How can an antibody grip a surface that mixes charged and polar side chains with small hydrophobic patches? That is the problem at this largely helical site on a bacterial ribbon-helix-helix domain-containing protein. All structures and binding outcomes here come from computer prediction, with nothing measured.

Target: MDEKVTESATPKKESPCKVIKRSVKIAGHATSVTMERAFWETLERIAAQDGVSVSSQIAAVDGANKGKCSLSAALRVYILMRVR

Starting antibody Fv: VH: QVQLKESGPGLVAPSQSLSITCTVSGFSLSDFVHHWVRQPPGKGLEWLGIIFVGDPKSYDSALMSRLSISKDNSKSQVFLKMNSLQSTDTAMYYCASNRIGEGQVFAYWGQGTLVTVSA VL: DVLMTQTPLSLPVSLGDQASISCRSSQILQDRNGNNFLEWYLQKPGQSPKLLIYKASNRFSGVPDRFSGSGSGTDFTLKISGVEAEDLGVYYCFQSKESPFTFGGGTQLEIK

Structure prediction before any mutation:
Amino acid sequence: MDEKVTESATPKKESPCKVIKRSVKIAGHATSVTMERAFWETLERIAAQDGVSVSSQIAAVDGANKGKCSLSAALRVYILMRVR
Amino acid sequence: QVQLKESGPGLVAPSQSLSITCTVSGFSLSDFVHHWVRQPPGKGLEWLGIIFVGDPKSYDSALMSRLSISKDNSKSQVFLKMNSLQSTDTAMYYCASNRIGEGQVFAYWGQGTLVTVSA
Amino acid sequence: DVLMTQTPLSLPVSLGDQASISCRSSQILQDRNGNNFLEWYLQKPGQSPKLLIYKASNRFSGVPDRFSGSGSGTDFTLKISGVEAEDLGVYYCFQSKESPFTFGGGTQLEIK
Repeated sequence: MDEKVTESATPKKESPCKVIKRSVKIAGHATSVTMERAFWETLERIAAQDGVSVSSQIAAVDGANKGKCSLSAALRVYILMRVR
Repeated sequence: QVQLKESGPGLVAPSQSLSITCTVSGFSLSDFVHHWVRQPPGKGLEWLGIIFVGDPKSYDSALMSRLSISKDNSKSQVFLKMNSLQSTDTAMYYCASNRIGEGQVFAYWGQGTLVTVSA
Repeated sequence: DVLMTQTPLSLPVSLGDQASISCRSSQILQDRNGNNFLEWYLQKPGQSPKLLIYKASNRFSGVPDRFSGSGSGTDFTLKISGVEAEDLGVYYCFQSKESPFTFGGGTQLEIK
């Protein structure tokens, strides 16, 4: 089978549950955040709608969390509360 | 339509605390992101902090140990508190905001309230 | 903190002139989606600031066509074609890319 047909038929590989790790700067320090693609995309939309960058939104959530849960967990909770 | 109005103490003694209330009319606080900005007399604008729709906040790094921003959705009010005032905190204090979803930062401004820190 | 440097600090013009104000940031204000987190404000004497331009190049509702914003990354420009008396005041750039958010030092637009 020719794979050209396969790739033209496979726009489906942008999985919303693909785990993505990004480095973000918080208080002058690089911090790693891991979330599923759907969460990253939603957070980007929320931050843009608020007139701020994703990194500034993450910094604010981190400050409010004060280490009580992982930053990734705090971000998922924040995203859920913003969209419900 | 949307209106913001600051109410503050006017004159405050050094080392005391400042409390300013921003009253919002025309819309629900849950639809807006709020900021505080100040301007010392004859000087430029200085961003103080933001409160997002949820609870997250960010503050100016030099002032963050002395600042607190909060809101009461049921009263349509946003609050600024600042401790340990010095004469350099004399400024016009503004609340400013934008509607979520529109991508601006300071689409709406209050008239400002002057706070003077003097012995 | 992101340093926002405006030039010039004072810009004397004749009515009808074109004015150009520069804003340079110490860090990139563009995100991975191409959005520039840069705004322009005008503060007329005795008034609160008013939004002119958001996301570097979008005119806010009610802002006249003679105002235009351009630039990306670290270099931004506000242009005013055909300056009118109501345009006089202090212009500020502002960044919301990285907390703490910061203003430029201001550019005073005034009549020669």

Binder residues are marked HC (heavy chain) or LC (light chain), numbered sequentially along each chain. Each round is compared with the reference, the best design so far.

## Round 1

What do HC N98S and V105I do? HC Asn98 grazes target Gln49 and Asp50, while HC Val105 rests on target Gly51.

Prediction: Computed binding holds level, and the reference stays. HC Ser98 makes no stable contact and HC Ile105 still covers Gly51, suggesting some tolerance at both positions.

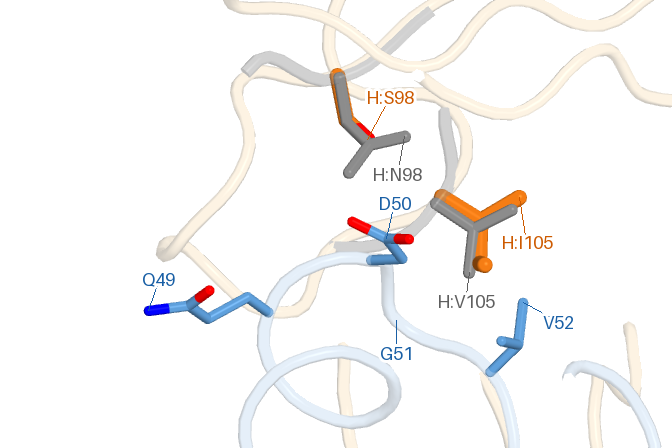
HC V105I and N98S near target Gln49 to Val52, with old side chains gray, new ones orange and target residues blue. In every panel, a dashed line is a polar contact in that particular model; the text counts only contacts that most of the models share.

## Round 2

What about HC N98E, HC Q104N and LC S96R? The HC residues only brush the target, while LC Ser96 hydrogen-bonds to the backbone of target Gly51 and Ser53.

Prediction: The modelled interface deteriorates. LC Arg96 keeps only the Gly51 bond, and HC Val105 and LC Phe37 lose their packing on Gly51. Arginine may crowd this loop.

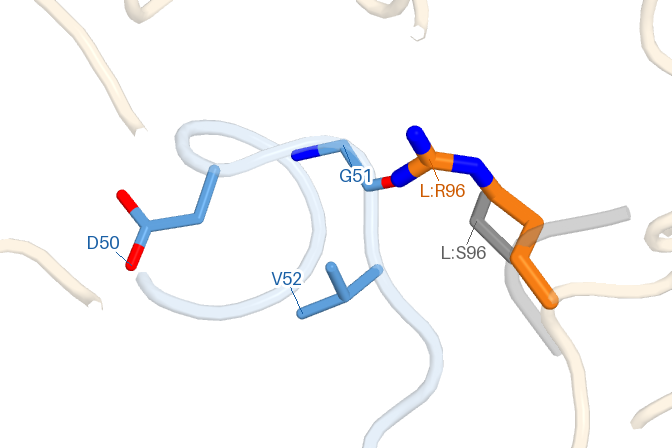
LC S96R beside target Asp50, Gly51 and Val52.

## Round 3

How do HC V33S, HC G103S and LC F101T fare? The original residues, respectively, contact target Asp50, share a backbone hydrogen bond with Gln49, and cover Val52 and Ser56.

Prediction: A large predicted loss, with no reliable placement of the antibody. Exchanging two hydrophobic side chains for small polar ones plausibly costs packing.

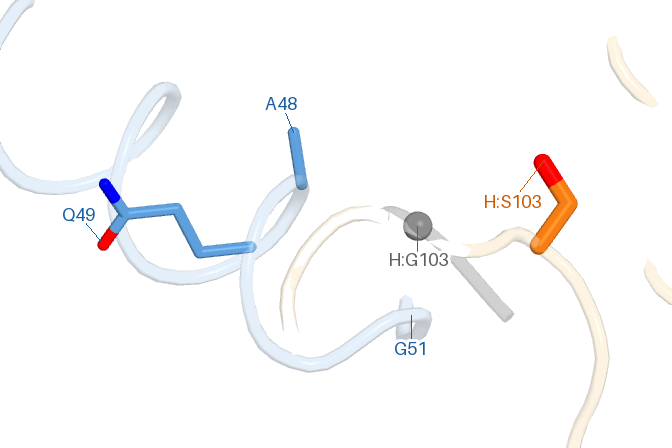
HC G103S near target Ala48, Gln49 and Gly51.

## Round 4

What happens with HC S58P and N98S? HC Ser58 skims target Ser56 and Ala60; HC Asn98 skims Gln49 and Asp50.

Prediction: Computed binding goes down sharply. The antibody shifts, and HC Phe52, Val53 and Pro56 lose contacts. Since N98S was tolerated in round 1, proline distorting CDR-H2 is the likelier cause.

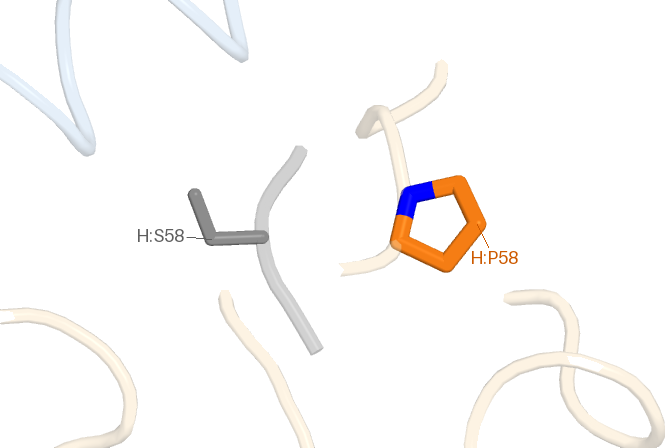
HC S58P, with the old binder overlaid on the new pose and no target residue near enough to draw.

## Round 5

What follows from LC Q27R and F37M? LC Gln27 has no lasting contact, while LC Phe37 lies across target Gly51, Val52 and Ser53.

Prediction: The pair is expected to hurt badly, and the model finds no convincing pose. Flexible methionine may substitute poorly for a flat ring.

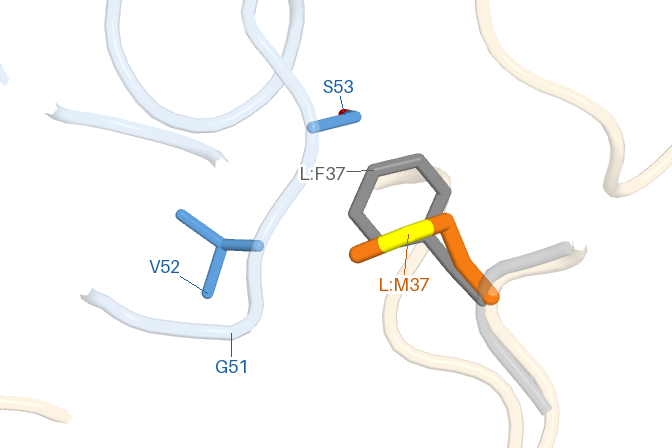
LC F37M overlaid on the earlier pose, near target Gly51, Val52 and Ser53.

## Round 6

What do HC F52W and P56H bring? HC Phe52 sits against target Val52, Gln57 and Ala60, and HC Pro56 against Ala60, Val61 and Tyr78.

Prediction: Binding is far less likely, by the model, and the pose is uncertain. Larger rings may overfill this patch.

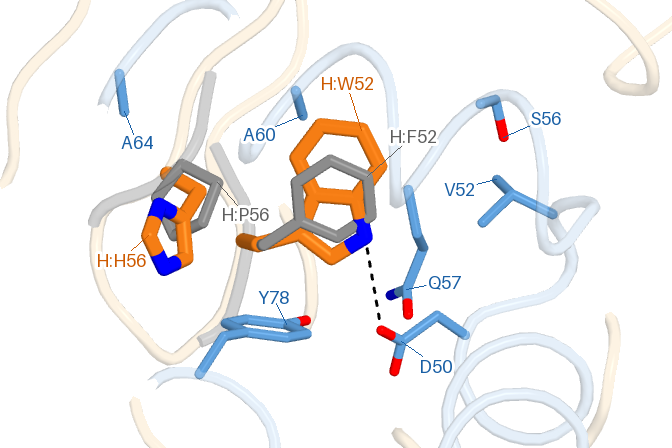
HC F52W and P56H near target Val52, Gln57, Ala60 and Tyr78.

## Round 7

And HC I50L with LC K97N? HC Ile50 grazes target Val52. LC Lys97 leans on target Ser53 and hydrogen-bonds through backbone to Ser53 and Ser55.

Prediction: The modelled interface is about as good, so the reference stands. LC Asn97 retains only the Ser53 bond, but new contacts from LC Phe37 and Lys55 to target Ala48 may compensate.

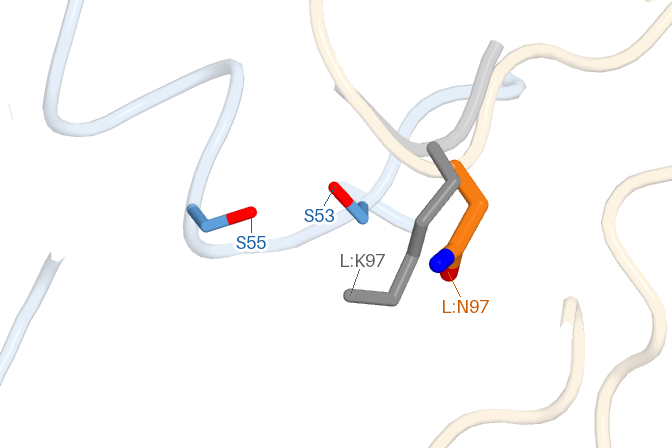
LC K97N beside target Ser53 and Ser55.

## Round 8

How do HC F52I and LC F37L compare? The two rings approach target Val52 from different chains, also covering Gln57 and Ala60 (HC) and Gly51 and Ser53 (LC).

Prediction: Computed binding goes down. HC Ile52 touches Ala60 and Tyr78, and LC Leu37 only Ser53. Neither reaches Val52, suggesting that branched side chains cover it less well.

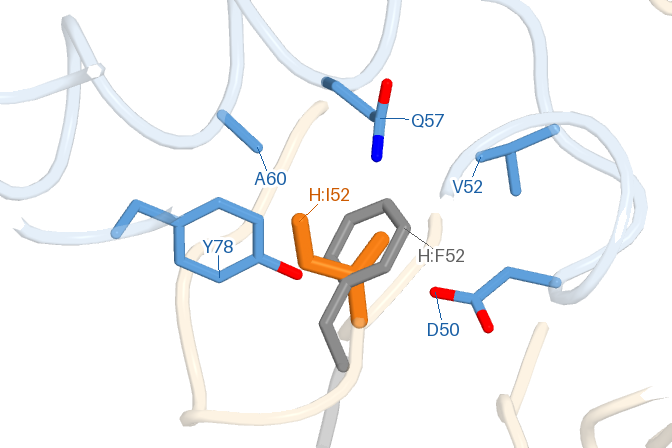
HC F52I among target Asp50, Val52, Gln57, Ala60 and Tyr78.

## Round 9

What comes of HC F32V, HC N98K and LC K97M? HC Phe32 and Asn98 have little or no contact; LC Lys97 engages target Ser53 and Ser55.

Prediction: A predicted gain, and this becomes the reference. LC Met97 holds Ser53, while neither new HC residue makes steady contact. HC Ile100 takes over contacts with target Gln49 and Gly51, and LC Glu98 reaches Lys25. The benefit may be indirect, and no single mutation can be credited.

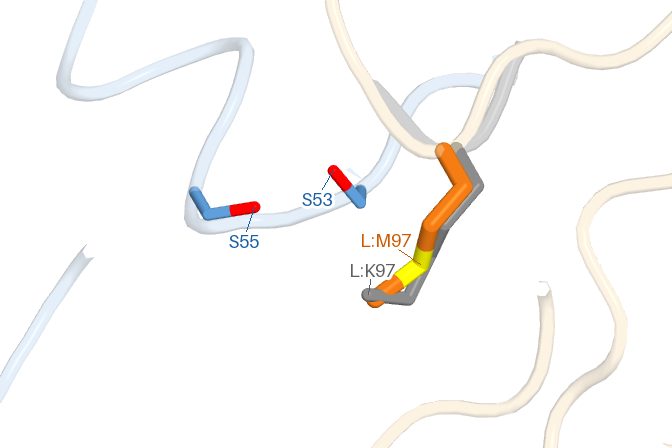
LC K97M beside target Ser53 and Ser55.

## Round 10

What about HC K57L and E102H? HC Lys57 brushes target Ala60, and HC Glu102 has no regular partner.

Prediction: The modelled interface deteriorates greatly. HC Leu57 reaches target Tyr78 and HC His102 reaches Gln49, but HC Pro56 leaves Ala60, Val61 and Tyr78. The new contacts apparently cannot replace that packing.

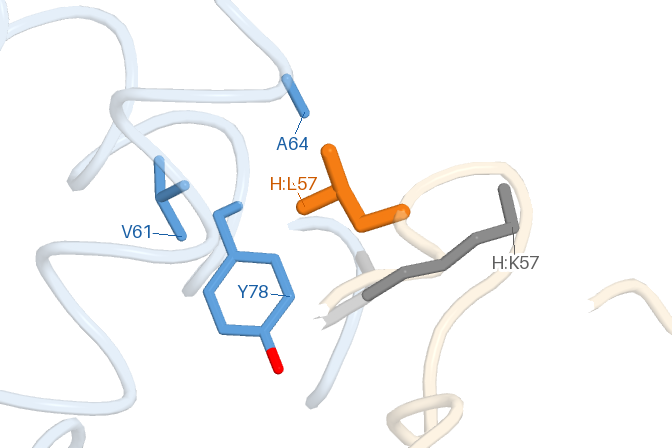
HC K57L near target Val61, Ala64 and Tyr78, with the old binder overlaid on the new pose.

## Round 11

How do HC K57Y, LC R32K and LC F101L fare? HC Lys57 skims target Ala60, LC Arg32 lies against like-charged Arg22, and LC Phe101 covers Val52 and Ser56.

Prediction: They are expected to hurt severely, leaving no dependable pose. Lysine preserves the charge repulsion, while leucine may cover Val52 less fully.

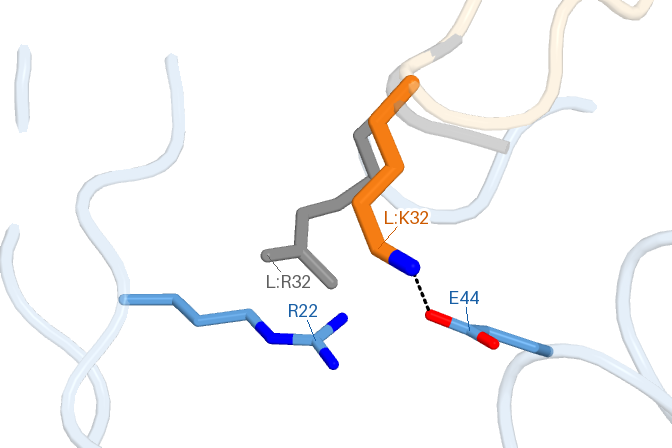
LC R32K near target Arg22 and Glu44.

## Round 12

What do HC P56E, HC R99D and LC R32Y do? The original residues contact, respectively, the target's Ala60, Val61 and Tyr78 patch, Gln49, and Arg22.

Prediction: A steep predicted loss, without a trustworthy pose. Placing glutamate on a hydrophobic patch is one plausible cause.

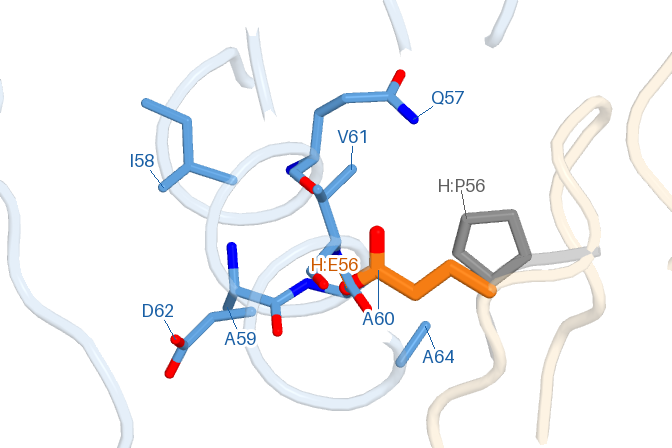
HC P56E overlaid on the earlier pose, near target Ala60, Val61 and Ala64.

## Round 13

What happens with LC F37T and F101W? Both phenylalanines touch target Val52, with LC Phe37 also on Ser53 and LC Phe101 on Ser56.

Prediction: The antibody is much less likely to bind, by the model. LC Thr37 loses contact, and LC Trp101 hydrogen-bonds to Ser56 but leaves Val52. LC Ser96 loses its hydrogen bonds too, so the grip on this loop probably loosens.

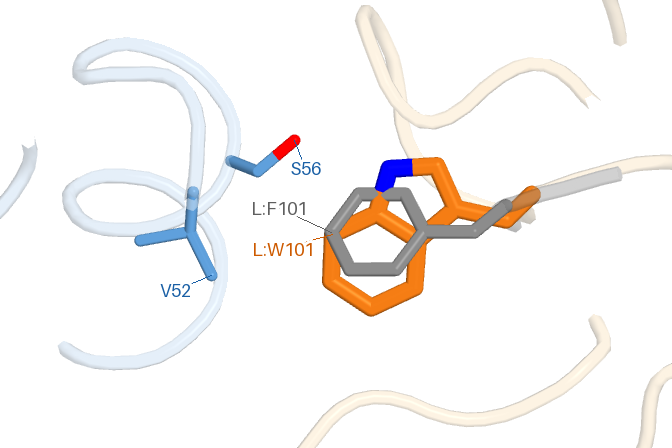
LC F101W beside target Val52 and Ser56.

## Round 14

And HC V33P with V53P? HC Val33 touches target Asp50. HC Val53 rests on Arg82 and makes a backbone hydrogen bond with Tyr78.

Prediction: The modelled interface improves, and both mutations join the reference. The prolines keep the packing, though the Tyr78 bond drops out, and HC Phe52 gains Asp50. Stiffer loops may explain the gain.

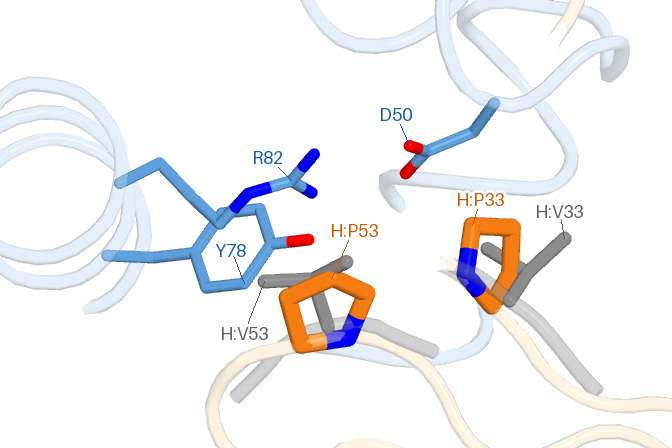
HC V53P and V33P near target Asp50, Tyr78 and Arg82.

## Round 15

What follows from HC G54L and D55N? Neither original residue contacts the target consistently.

Prediction: Computed binding goes up, and the reference takes both. HC Leu54 nestles against target Tyr78, Met81 and Arg82, while HC Asn55 stays free. Added hydrophobic burial is the likely reason, though leucine is not tested alone. A CDR-H3 backbone bond also moves from target Gln49 to Ala48.

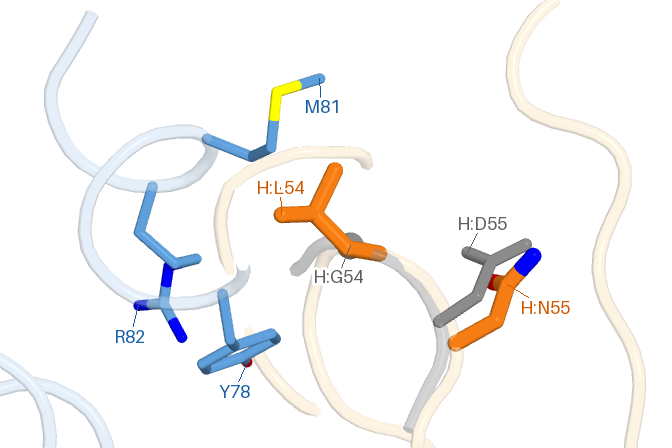
HC G54L and D55N near target Tyr78, Met81 and Arg82.

## Round 16

What do HC H34V and P53I bring? HC His34 has no stable contact. HC Pro53 touches target Arg82 and, in this reference, hydrogen-bonds through backbone to Tyr78.

Prediction: The pair is expected to hurt. HC Ile53 keeps Arg82 but loses the Tyr78 bond, and HC Gly101 loses its bond to Ala48. Proline may hold CDR-H2 in shape better.

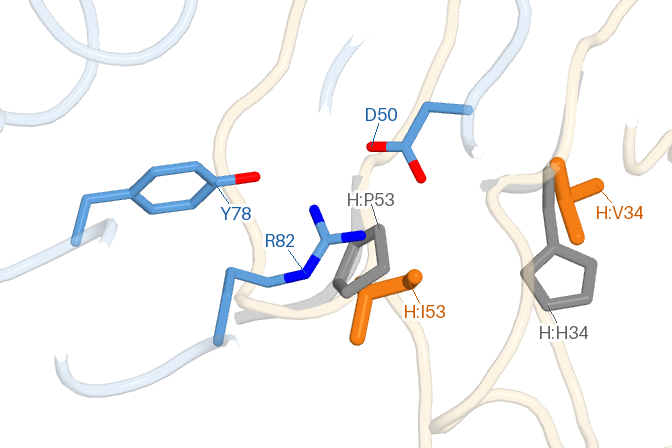
HC P53I and H34V near target Asp50, Tyr78 and Arg82.

## What the target wants

The best design comes from round 15 and carries HC F32V, V33P, V53P, G54L, D55N and N98K with LC K97M. Its modelled interface is confident and far better than the starting one.

Final design: VH: QVQLKESGPGLVAPSQSLSITCTVSGFSLSDVPHHWVRQPPGKGLEWLGIIFPLNPKSYDSALMSRLSISKDNSKSQVFLKMNSLQSTDTAMYYCASKRIGEGQVFAYWGQGTLVTVSA VL: DVLMTQTPLSLPVSLGDQASISCRSSQILQDRNGNNFLEWYLQKPGQSPKLLIYKASNRFSGVPDRFSGSGSGTDFTLKISGVEAEDLGVYYCFQSMESPFTFGGGTQLEIK

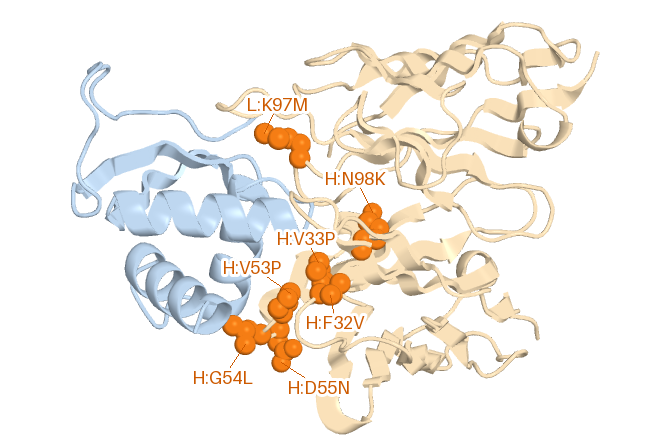
The final complex, with the target pale blue, the binder pale orange and changed side chains as orange spheres.

The predictions favor phenylalanines at HC 52, LC 37 and LC 101 around target Val52, with small LC Ser96 hydrogen-bonding to Gly51 and Ser53. They favor compact, nonpolar CDR-H2 contacts: HC Pro56 on target Ala60, Val61, Ala64 and Tyr78, and HC Pro53 and Leu54 around Tyr78, Met81 and Arg82. At the edges, HC Pro33 meets target Asp50, CDR-H3 follows Ala48 to Gly51, and LC Glu98 forms a salt bridge with Lys25.

The predictions argue against replacing those phenylalanines, putting bulk at LC 96 or bulk or charge at HC 56, and placing proline at HC 58. Since mutations always come in groups here, each single-position lesson is an inference.